Substitutions in a minibinder against a phage protein

Target, a phage protein: MSTKKVFTAEEAEEIGEKLGIKWDKFDVEQFRMGLDVELEHGTVDPNTNVTNDDPLTTGKIALAHLNEFPDYYTRLYAMEEEAEKVWEGK

Starting binder: SEEEEARRRLRRVLEMKRELIRILEENAARMDRVELAIELYHLRREERIVEFILEHGGLESYRRALEQAEPILEHHIRKVIRMLREARRRAQ

Folding the sequences together gives this model.
Amino acid sequence: MSTKKVFTAEEAEEIGEKLGIKWDKFDVEQFRMGLDVELEHGTVDPNTNVTNDDPLTTGKIALAHLNEFPDYYTRLYAMEEEAEKVWEGK
Amino acid sequence: SEEEEARRRLRRVLEMKRELIRILEENAARMDRVELAIELYHLRREERIVEFILEHGGLESYRRALEQAEPILEHHIRKVIRMLREARRRAQ
């Protein structure tokens, strides 16, 4: 039920800088979380692979979400944490 | 009870996500393939999370989930409406 941690803060910052992110609406950690989540649109599922795991393409998907809803990934992770607590029996 | 009310609210969130999924599936041929795949993936992932919490959680789990799930649902509603508008423009 949880997204694997793949990208470091340093990698996320580098990708974000290449995409022109100014860090004024959301920070590097929110973007890093987005990169991890959106990696699911890569080679993990050949039927839905649209990024081929390319970091810049993955980052563009995350950026599009964050531009519309800056705390989307923070909220998604909170829901995943709640599900994990329920799974563990609390 | 508070628990019944919280559960009903969270169930409504689940039902609305399912409706958004149906809307996207019904209109799939008129939508951008990549944008559609991404939105369906997120809605289906979130649907499974909410479904799991409803089946196995209690009052506090429902409350914490609602705090996050309702703003997320609003975001998806706006996004699906925008995608439908874009689909109409392409059909013209």
């Amino acid at each position: 039920m949880s997204t694997k941690k793949v990208f470091t803060a340093e990698e996320a910052e580098e990708i974000g800088e290449k995409l022109g992110i100014k860090w004024d609406k959301f920070d590097v950690e929110q973007f890093r979380m987005g990169l991890d989540v959106e990696l699911e649109h890569g080679t993990v599922d050949p039927n839905t692979n649209v990024t081929n795991d390319d970091p810049l393409t993955t980052g563009k998907i995350a950026l599009a979400h964050l531009n519309e809803f800056p705390d989307y990934y923070t909220r998604l992770y909170a829901m995943e944490e709640e599900a994990e607590k329920v799974w563990e029996g609390k | 009870s508070e628990e019944e009310e919280a559960r009903r609210r969270l169930r409504r969130v689940l039902e609305m996500k399912r409706e958004l999924i149906r809307i996207l599936e019904e209109n799939a041929a008129r939508m951008d393939r990549v944008e559609l795949a991404i939105e369906l993936y997120h809605l289906r992932r979130e649907e499974r999370i909410v479904e799991f919490i409803l089946e196995h959680g209690g009052l506090e789990s429902y409350r914490r989930a609602l705090e996050q799930a309702e703003p997320i649902l609003e975001h998806h509603i706006r996004k699906v409406i925008r995608m439908l508008r874009e689909a109409r423009r392409r059909a013209q």

All structures and outcomes described here are computational predictions of the binding interface, not measurements.

1. S61->K changes a serine in the binder's helix 3 that hydrogen bonds to target E82. Carrying it, the binder is predicted to bind worse than the starting design, which remains our reference, the best design so far. The lysine forms a salt bridge with target E82 and lies against target V86, but binder I53 and A69 lose their packing on target E82 and M79, and binder Y41 loses its hydrogen bond to target E40. Accommodating the long side chain probably costs more than the charge pair returns.

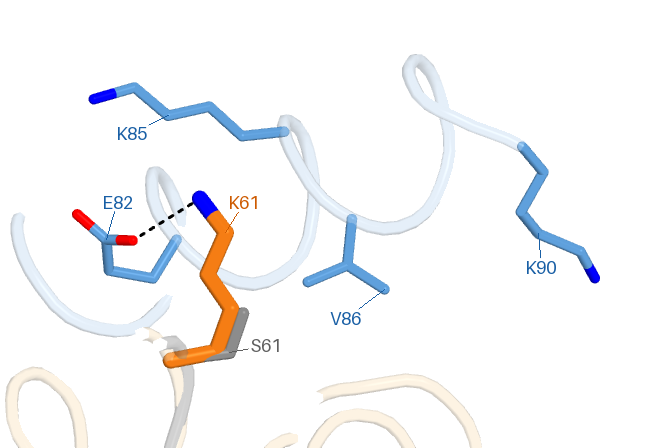
S61->K beside target E82, K85, V86 and K90, with the old side chain in gray, the new one in orange and target residues in blue. Each close-up shows one of several predicted models, with close polar atoms joined by dashes; only those that persist from model to model count as bonds in the text.

2. G57->Y puts a ring on a loop glycine that only grazes target V86. With it in place, the modelled target is engaged far worse than by the reference. The tyrosine does rest on V86, but the binder again gives up the Y41 hydrogen bond and the A69 packing. The loop may need a backbone conformation that glycine adopts more easily.

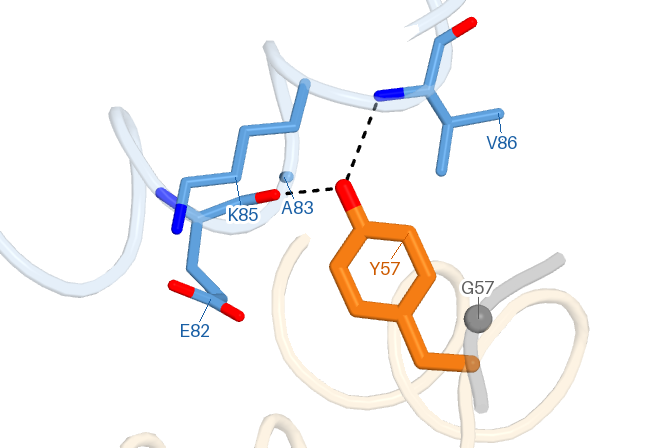
G57->Y with target E82, A83, K85 and V86.

3. A37->G removes a helix 2 methyl group that just brushes target H41. In predicted binding, this mutant and the reference tie. Glycine makes no lasting contact with the target, so the alanine was apparently contributing little. A tie leaves the reference unchanged.

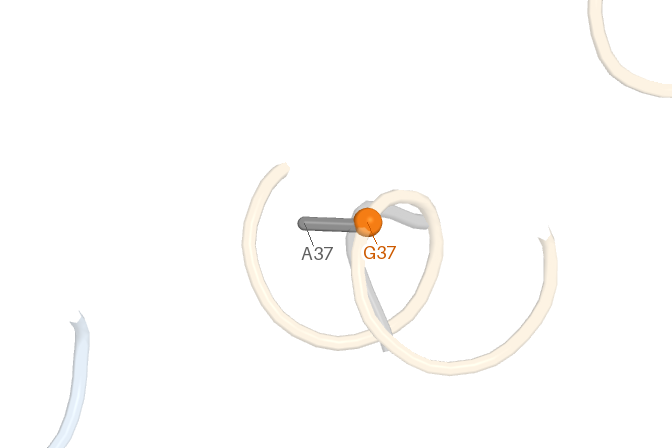
A37->G, with no target residue near enough to be drawn.

4. Y41->F takes the hydroxyl off a helix 2 tyrosine that hydrogen bonds to target E40 and packs against both it and target H41. If we introduce it, predicted binding holds steady. Phenylalanine keeps the packing without the hydrogen bond, which suggests that the ring does most of the work.

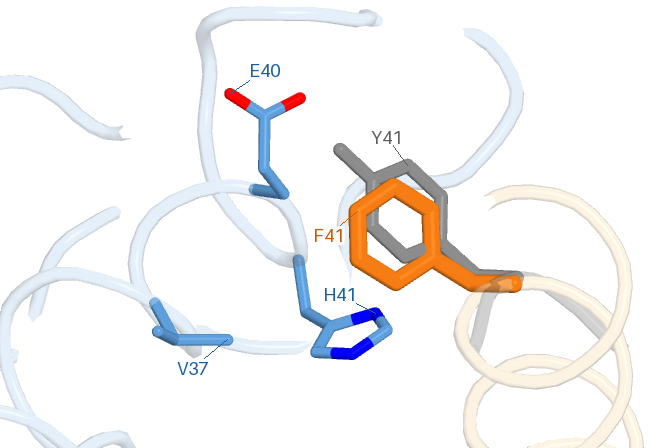
Y41->F next to target V37, E40 and H41.

5. E46->I replaces a helix 2 glutamate that hydrogen bonds to target Y72. The resulting binder is expected to bind like the reference. Isoleucine sits against target L76 and M79 instead, while binder S61 loses its hydrogen bond to target E82. Nonpolar packing seems to be a fair exchange for the polar contacts.

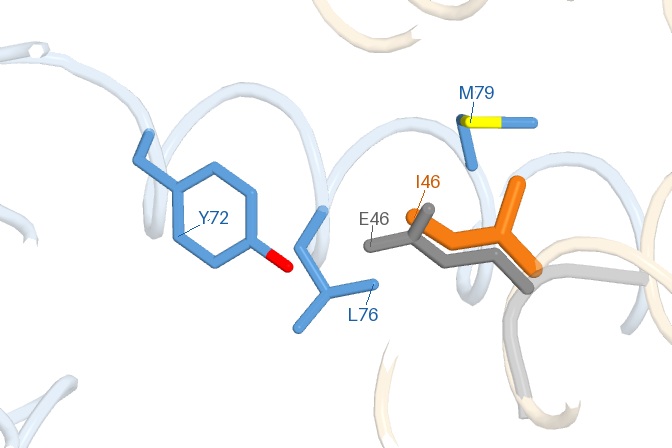
E46->I with target Y72, L76 and M79.

6. E46->Y swaps the same glutamate, the partner of target Y72, for an aromatic residue. With this substitution, predicted engagement is far poorer than for the reference. Tyrosine reaches target L76 and M79 as isoleucine did, but its surroundings rearrange: binder H42 stops packing against target H65 and Y72, and binder K79 loses its hydrogen bond to H65. The ring probably crowds this region, and new hydrogen bonds from binder H75 and H76 do not compensate.

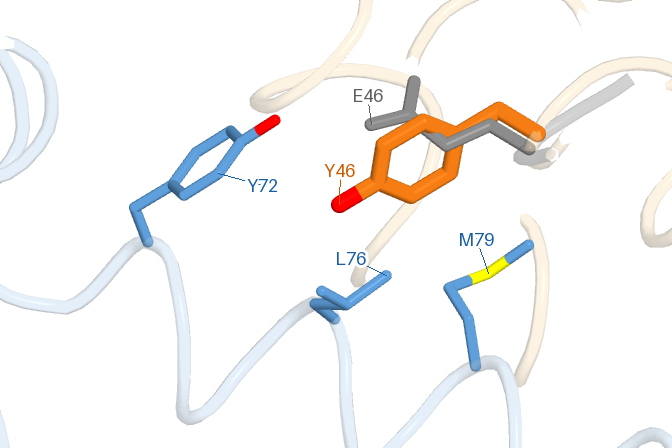
E46->Y beside target Y72, L76 and M79.

7. H42->I alters a helix 2 histidine that hydrogen bonds to target E38 and Y72 and packs against target H65 and Y72. Set against the reference, the mutant comes out level in computed binding. Isoleucine keeps only the H65 contact, and binder I38 gains packing on target V50. The lost hydrogen bonds may have done little more than repay the cost of taking polar groups out of water.

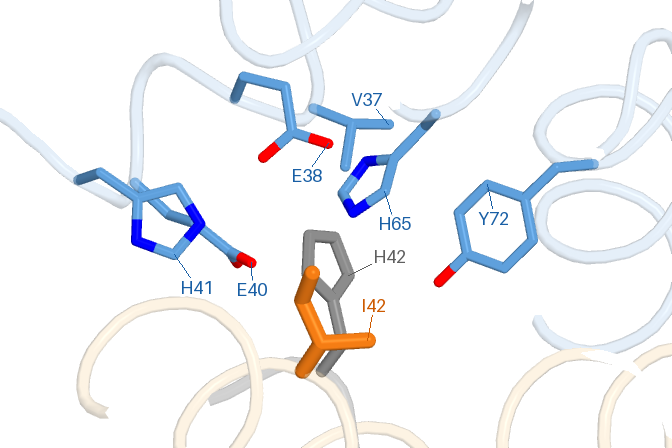
H42->I among target V37, E38, E40, H41, H65 and Y72.

8. A37->Q lengthens the helix 2 alanine that scarcely reaches target H41. When we introduce it, we see tighter predicted binding, and this mutant becomes the reference. Glutamine lies against target T48 and hydrogen bonds to its backbone. The likely advantage is reach: the amide arrives at a target loop, where backbone groups are more often free to take a partner than in a helix.

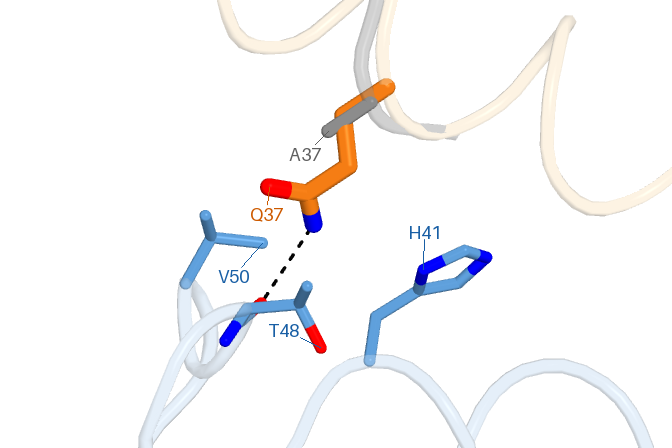
A37->Q with target H41, T48 and V50.

9. P71->N replaces a helix 3 proline that rests against target R75. Carrying it, the binder is predicted to match the reference, which now contains Q37. Asparagine packs on the same arginine. Removing a proline can relieve strain in a helix, but no net benefit shows here.

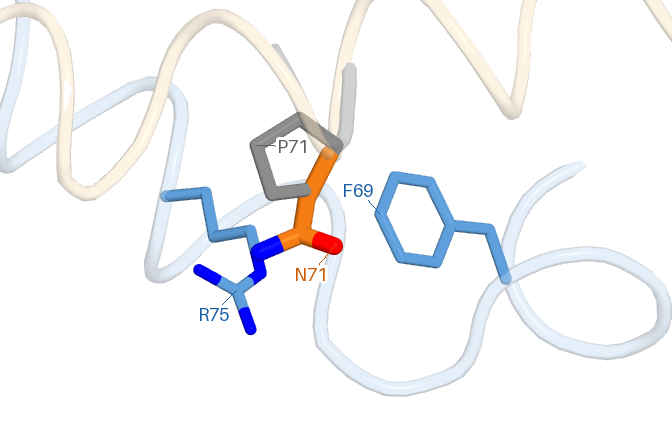
P71->N near target F69 and R75.

10. R48->M removes the charge from a helix 2 position that has no persistent contact with the target. With methionine in place, the modelled target is engaged as well as by the reference. The new side chain finds no stable partner either, presumably because this position lies outside the interface proper.

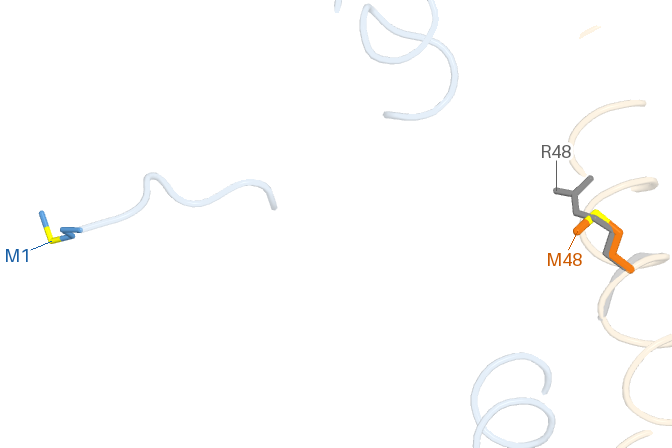
R48->M and target M1.

11. R48->L tries a branched nonpolar side chain in place of that same unengaged arginine. The predicted comparison with the reference is a draw. Leucine only skims target M1, probably burying too little surface to matter.

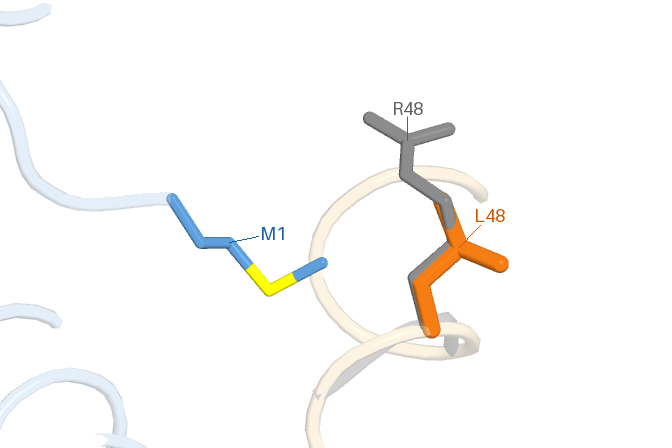
R48->L alongside target M1.

12. F52->L shrinks a helix 2 residue that covers target A83, V86 and W87. If we make this substitution, computed binding stays about the same. Leucine holds on to W87 alone, while binder H56 and S61 pick up packing on target V86 and E82, respectively. These neighbours may make up for the missing ring.

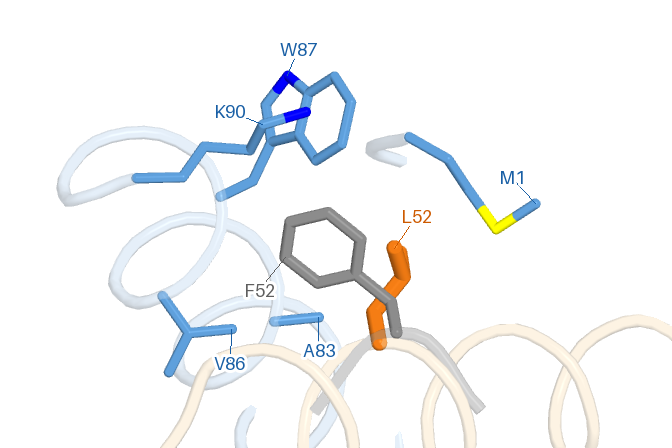
F52->L with target M1, A83, V86, W87 and K90.

13. H75->F changes a helix 3 histidine lying against target F69 and Y72. The binder carrying it is predicted to bind better than the reference and takes its place, so Q37 and F75 both go forward. Phenylalanine keeps those aromatic contacts and extends to target H65 and E68, and binder E46 now packs against target L76. A slightly larger, less polar ring plausibly suits this aromatic patch because it covers more surface and is easier to bury.

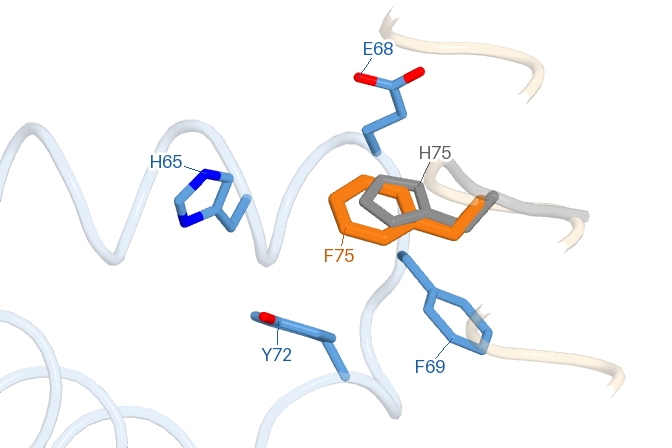
H75->F among target H65, E68, F69 and Y72.

14. F52->Q puts a polar side chain in place of the ring that, in the current reference, touches target M1, A83, V86 and W87. With glutamine there, the target is expected to be held about equally well. It retains all but the V86 contact and hydrogen bonds to the backbone of A83, while binder H56 again takes up V86. An aromatic residue seems dispensable at this position.

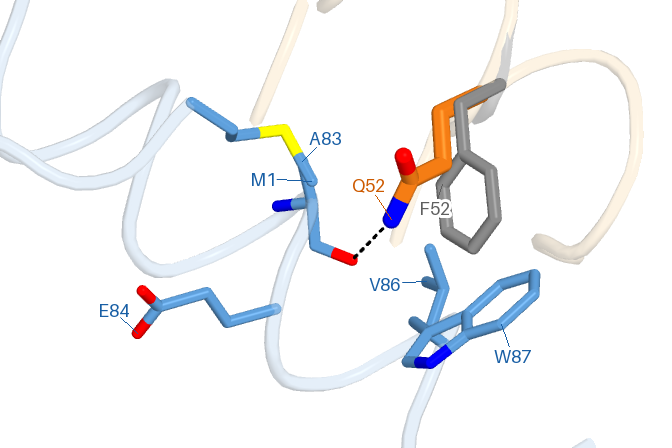
F52->Q beside target M1, A83, E84, V86 and W87.

15. Q68->W replaces a helix 3 glutamine that hydrogen bonds to target R75 and packs along target R75, A78 and M79. Between mutant and reference, the prediction favors the reference by a wide margin. Tryptophan touches the same residues without the hydrogen bond, and binder A65 and A69 both lose contact with M79. The bulky indole probably props the helix away from a surface that those alanines need to approach closely.

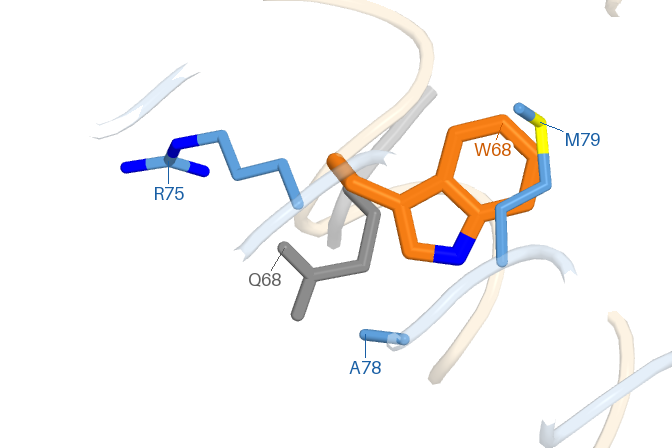
Q68->W with target R75, A78 and M79.

16. S61->A removes the hydroxyl that hydrogen bonds to target E82. On introducing it, we see essentially unchanged predicted binding. Alanine makes only glancing contact with target E82 and V86. Taken with the lysine mutant, this suggests that being small matters more here than bonding to the glutamate.

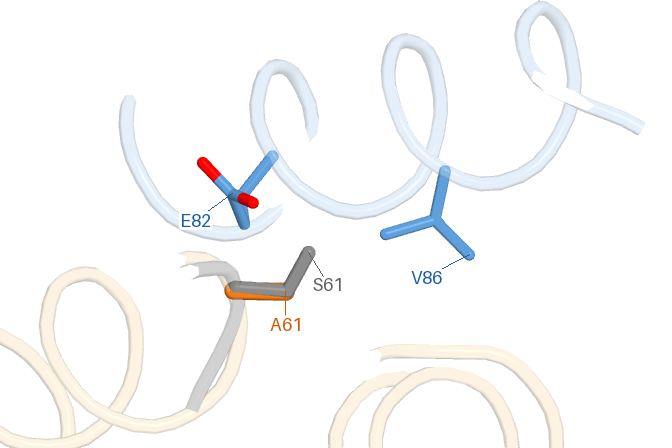
S61->A near target E82 and V86.

17. I72->W enlarges a helix 3 isoleucine seated against target Y72 and R75. Carrying the tryptophan, the binder is predicted to bind far worse than the reference. The ring spreads over target F69, Y72, L76 and M79 but leaves R75, while binder E46 comes off L76 and binder Y41 loses its hydrogen bond to target E40. The broader footprint likely reflects an overfilled site that disturbs the fit elsewhere.

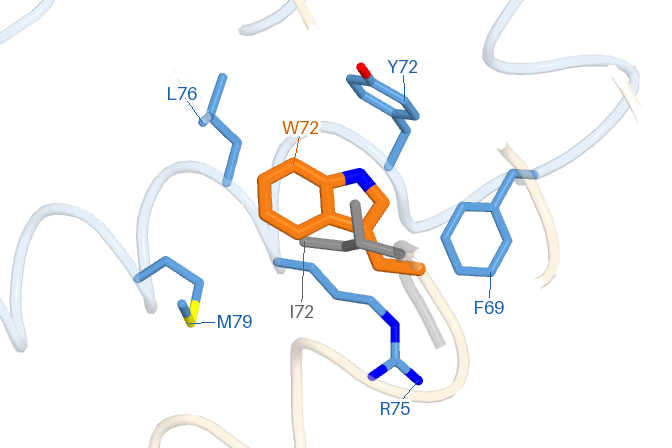
I72->W among target F69, Y72, R75, L76 and M79.

18. Q37->R exchanges the glutamine that packs against target T48 and bonds to its backbone. With arginine in place, modelled engagement is weaker than for the reference. The packing on T48 survives but the hydrogen bond does not, which points to the placement of the amide, more than length alone, as the source of glutamine's advantage.

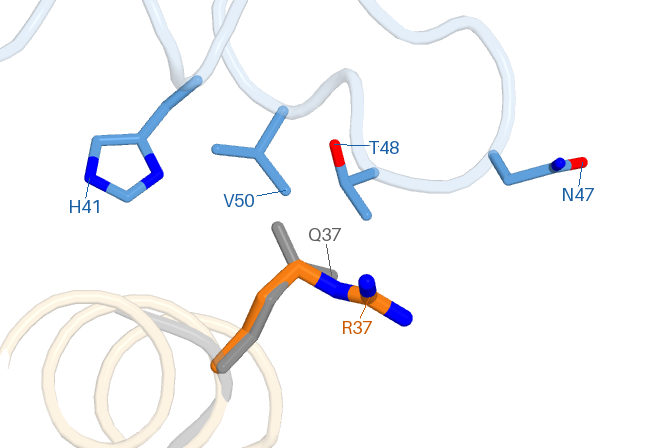
Q37->R with target H41, N47, T48 and V50.

19. I53->W substitutes a helix 2 isoleucine that sits against target E82 and A83. In predicted binding, the reference has a large advantage over this mutant. Tryptophan keeps those contacts and reaches target M79, but binder A65 loses that methionine and binder S61 loses its bond to E82. Since the serine's bond appeared dispensable, crowding around M79 is the likelier cause.

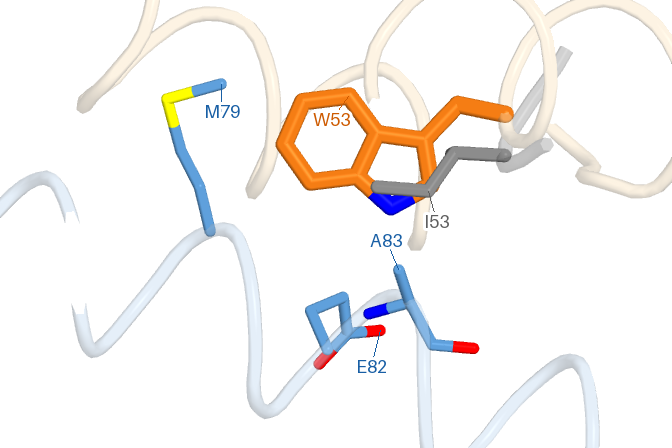
I53->W beside target M79, E82 and A83.

The best design overall carries A37->Q + H75->F. It is predicted to bind far better than the starting design, and its interface is modelled with confidence.

Final binder: SEEEEARRRLRRVLEMKRELIRILEENAARMDRVELQIELYHLRREERIVEFILEHGGLESYRRALEQAEPILEFHIRKVIRMLREARRRAQ

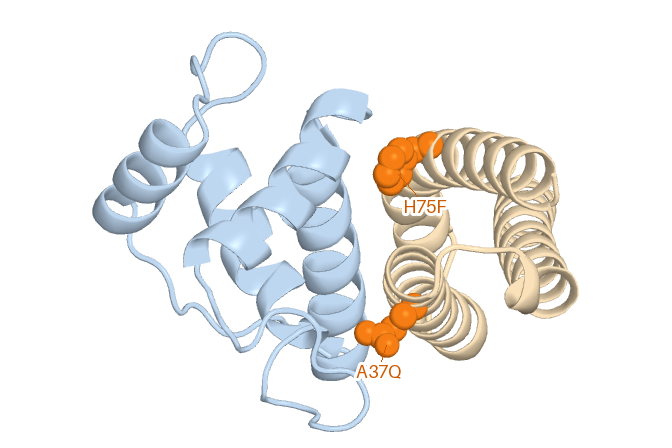
The whole final complex, with the target in pale blue, the binder in pale orange and the side chains that differ from the start as orange spheres.

The predictions favor a binder whose helices 2 and 3 lie close against the target, with a neutral amide at position 37 to reach the backbone of target T48 and a nonpolar ring at position 75 to cover target H65, E68, F69 and Y72. Along the target helix running from Y72 to A83, they favor the existing small and medium side chains: binder I53, Q68 and I72, with I49, A65 and A69 gathered around target M79. Binder R45, R64 and R82 form salt bridges with target E80, E82 and E68, respectively, though no mutant tests their worth.

Several binder positions allow a choice, at least when changed singly. Predicted binding is similar with tyrosine or phenylalanine at 41, histidine or isoleucine at 42, glutamate or isoleucine at 46, serine or alanine at 61, and proline or asparagine at 71. Position 52 accepts leucine or glutamine, and 48 is indifferent to the residues tried.

What the predictions disfavor is mostly bulk where the fit is already close: tryptophan at binder position 53, 68 or 72, tyrosine at 46 or in place of the loop glycine at 57, and lysine at 61. Arginine at 37 also falls short of glutamine. Many of these side chains make new contacts of their own, so an added contact seems to help against this target only when the surrounding interface stays seated.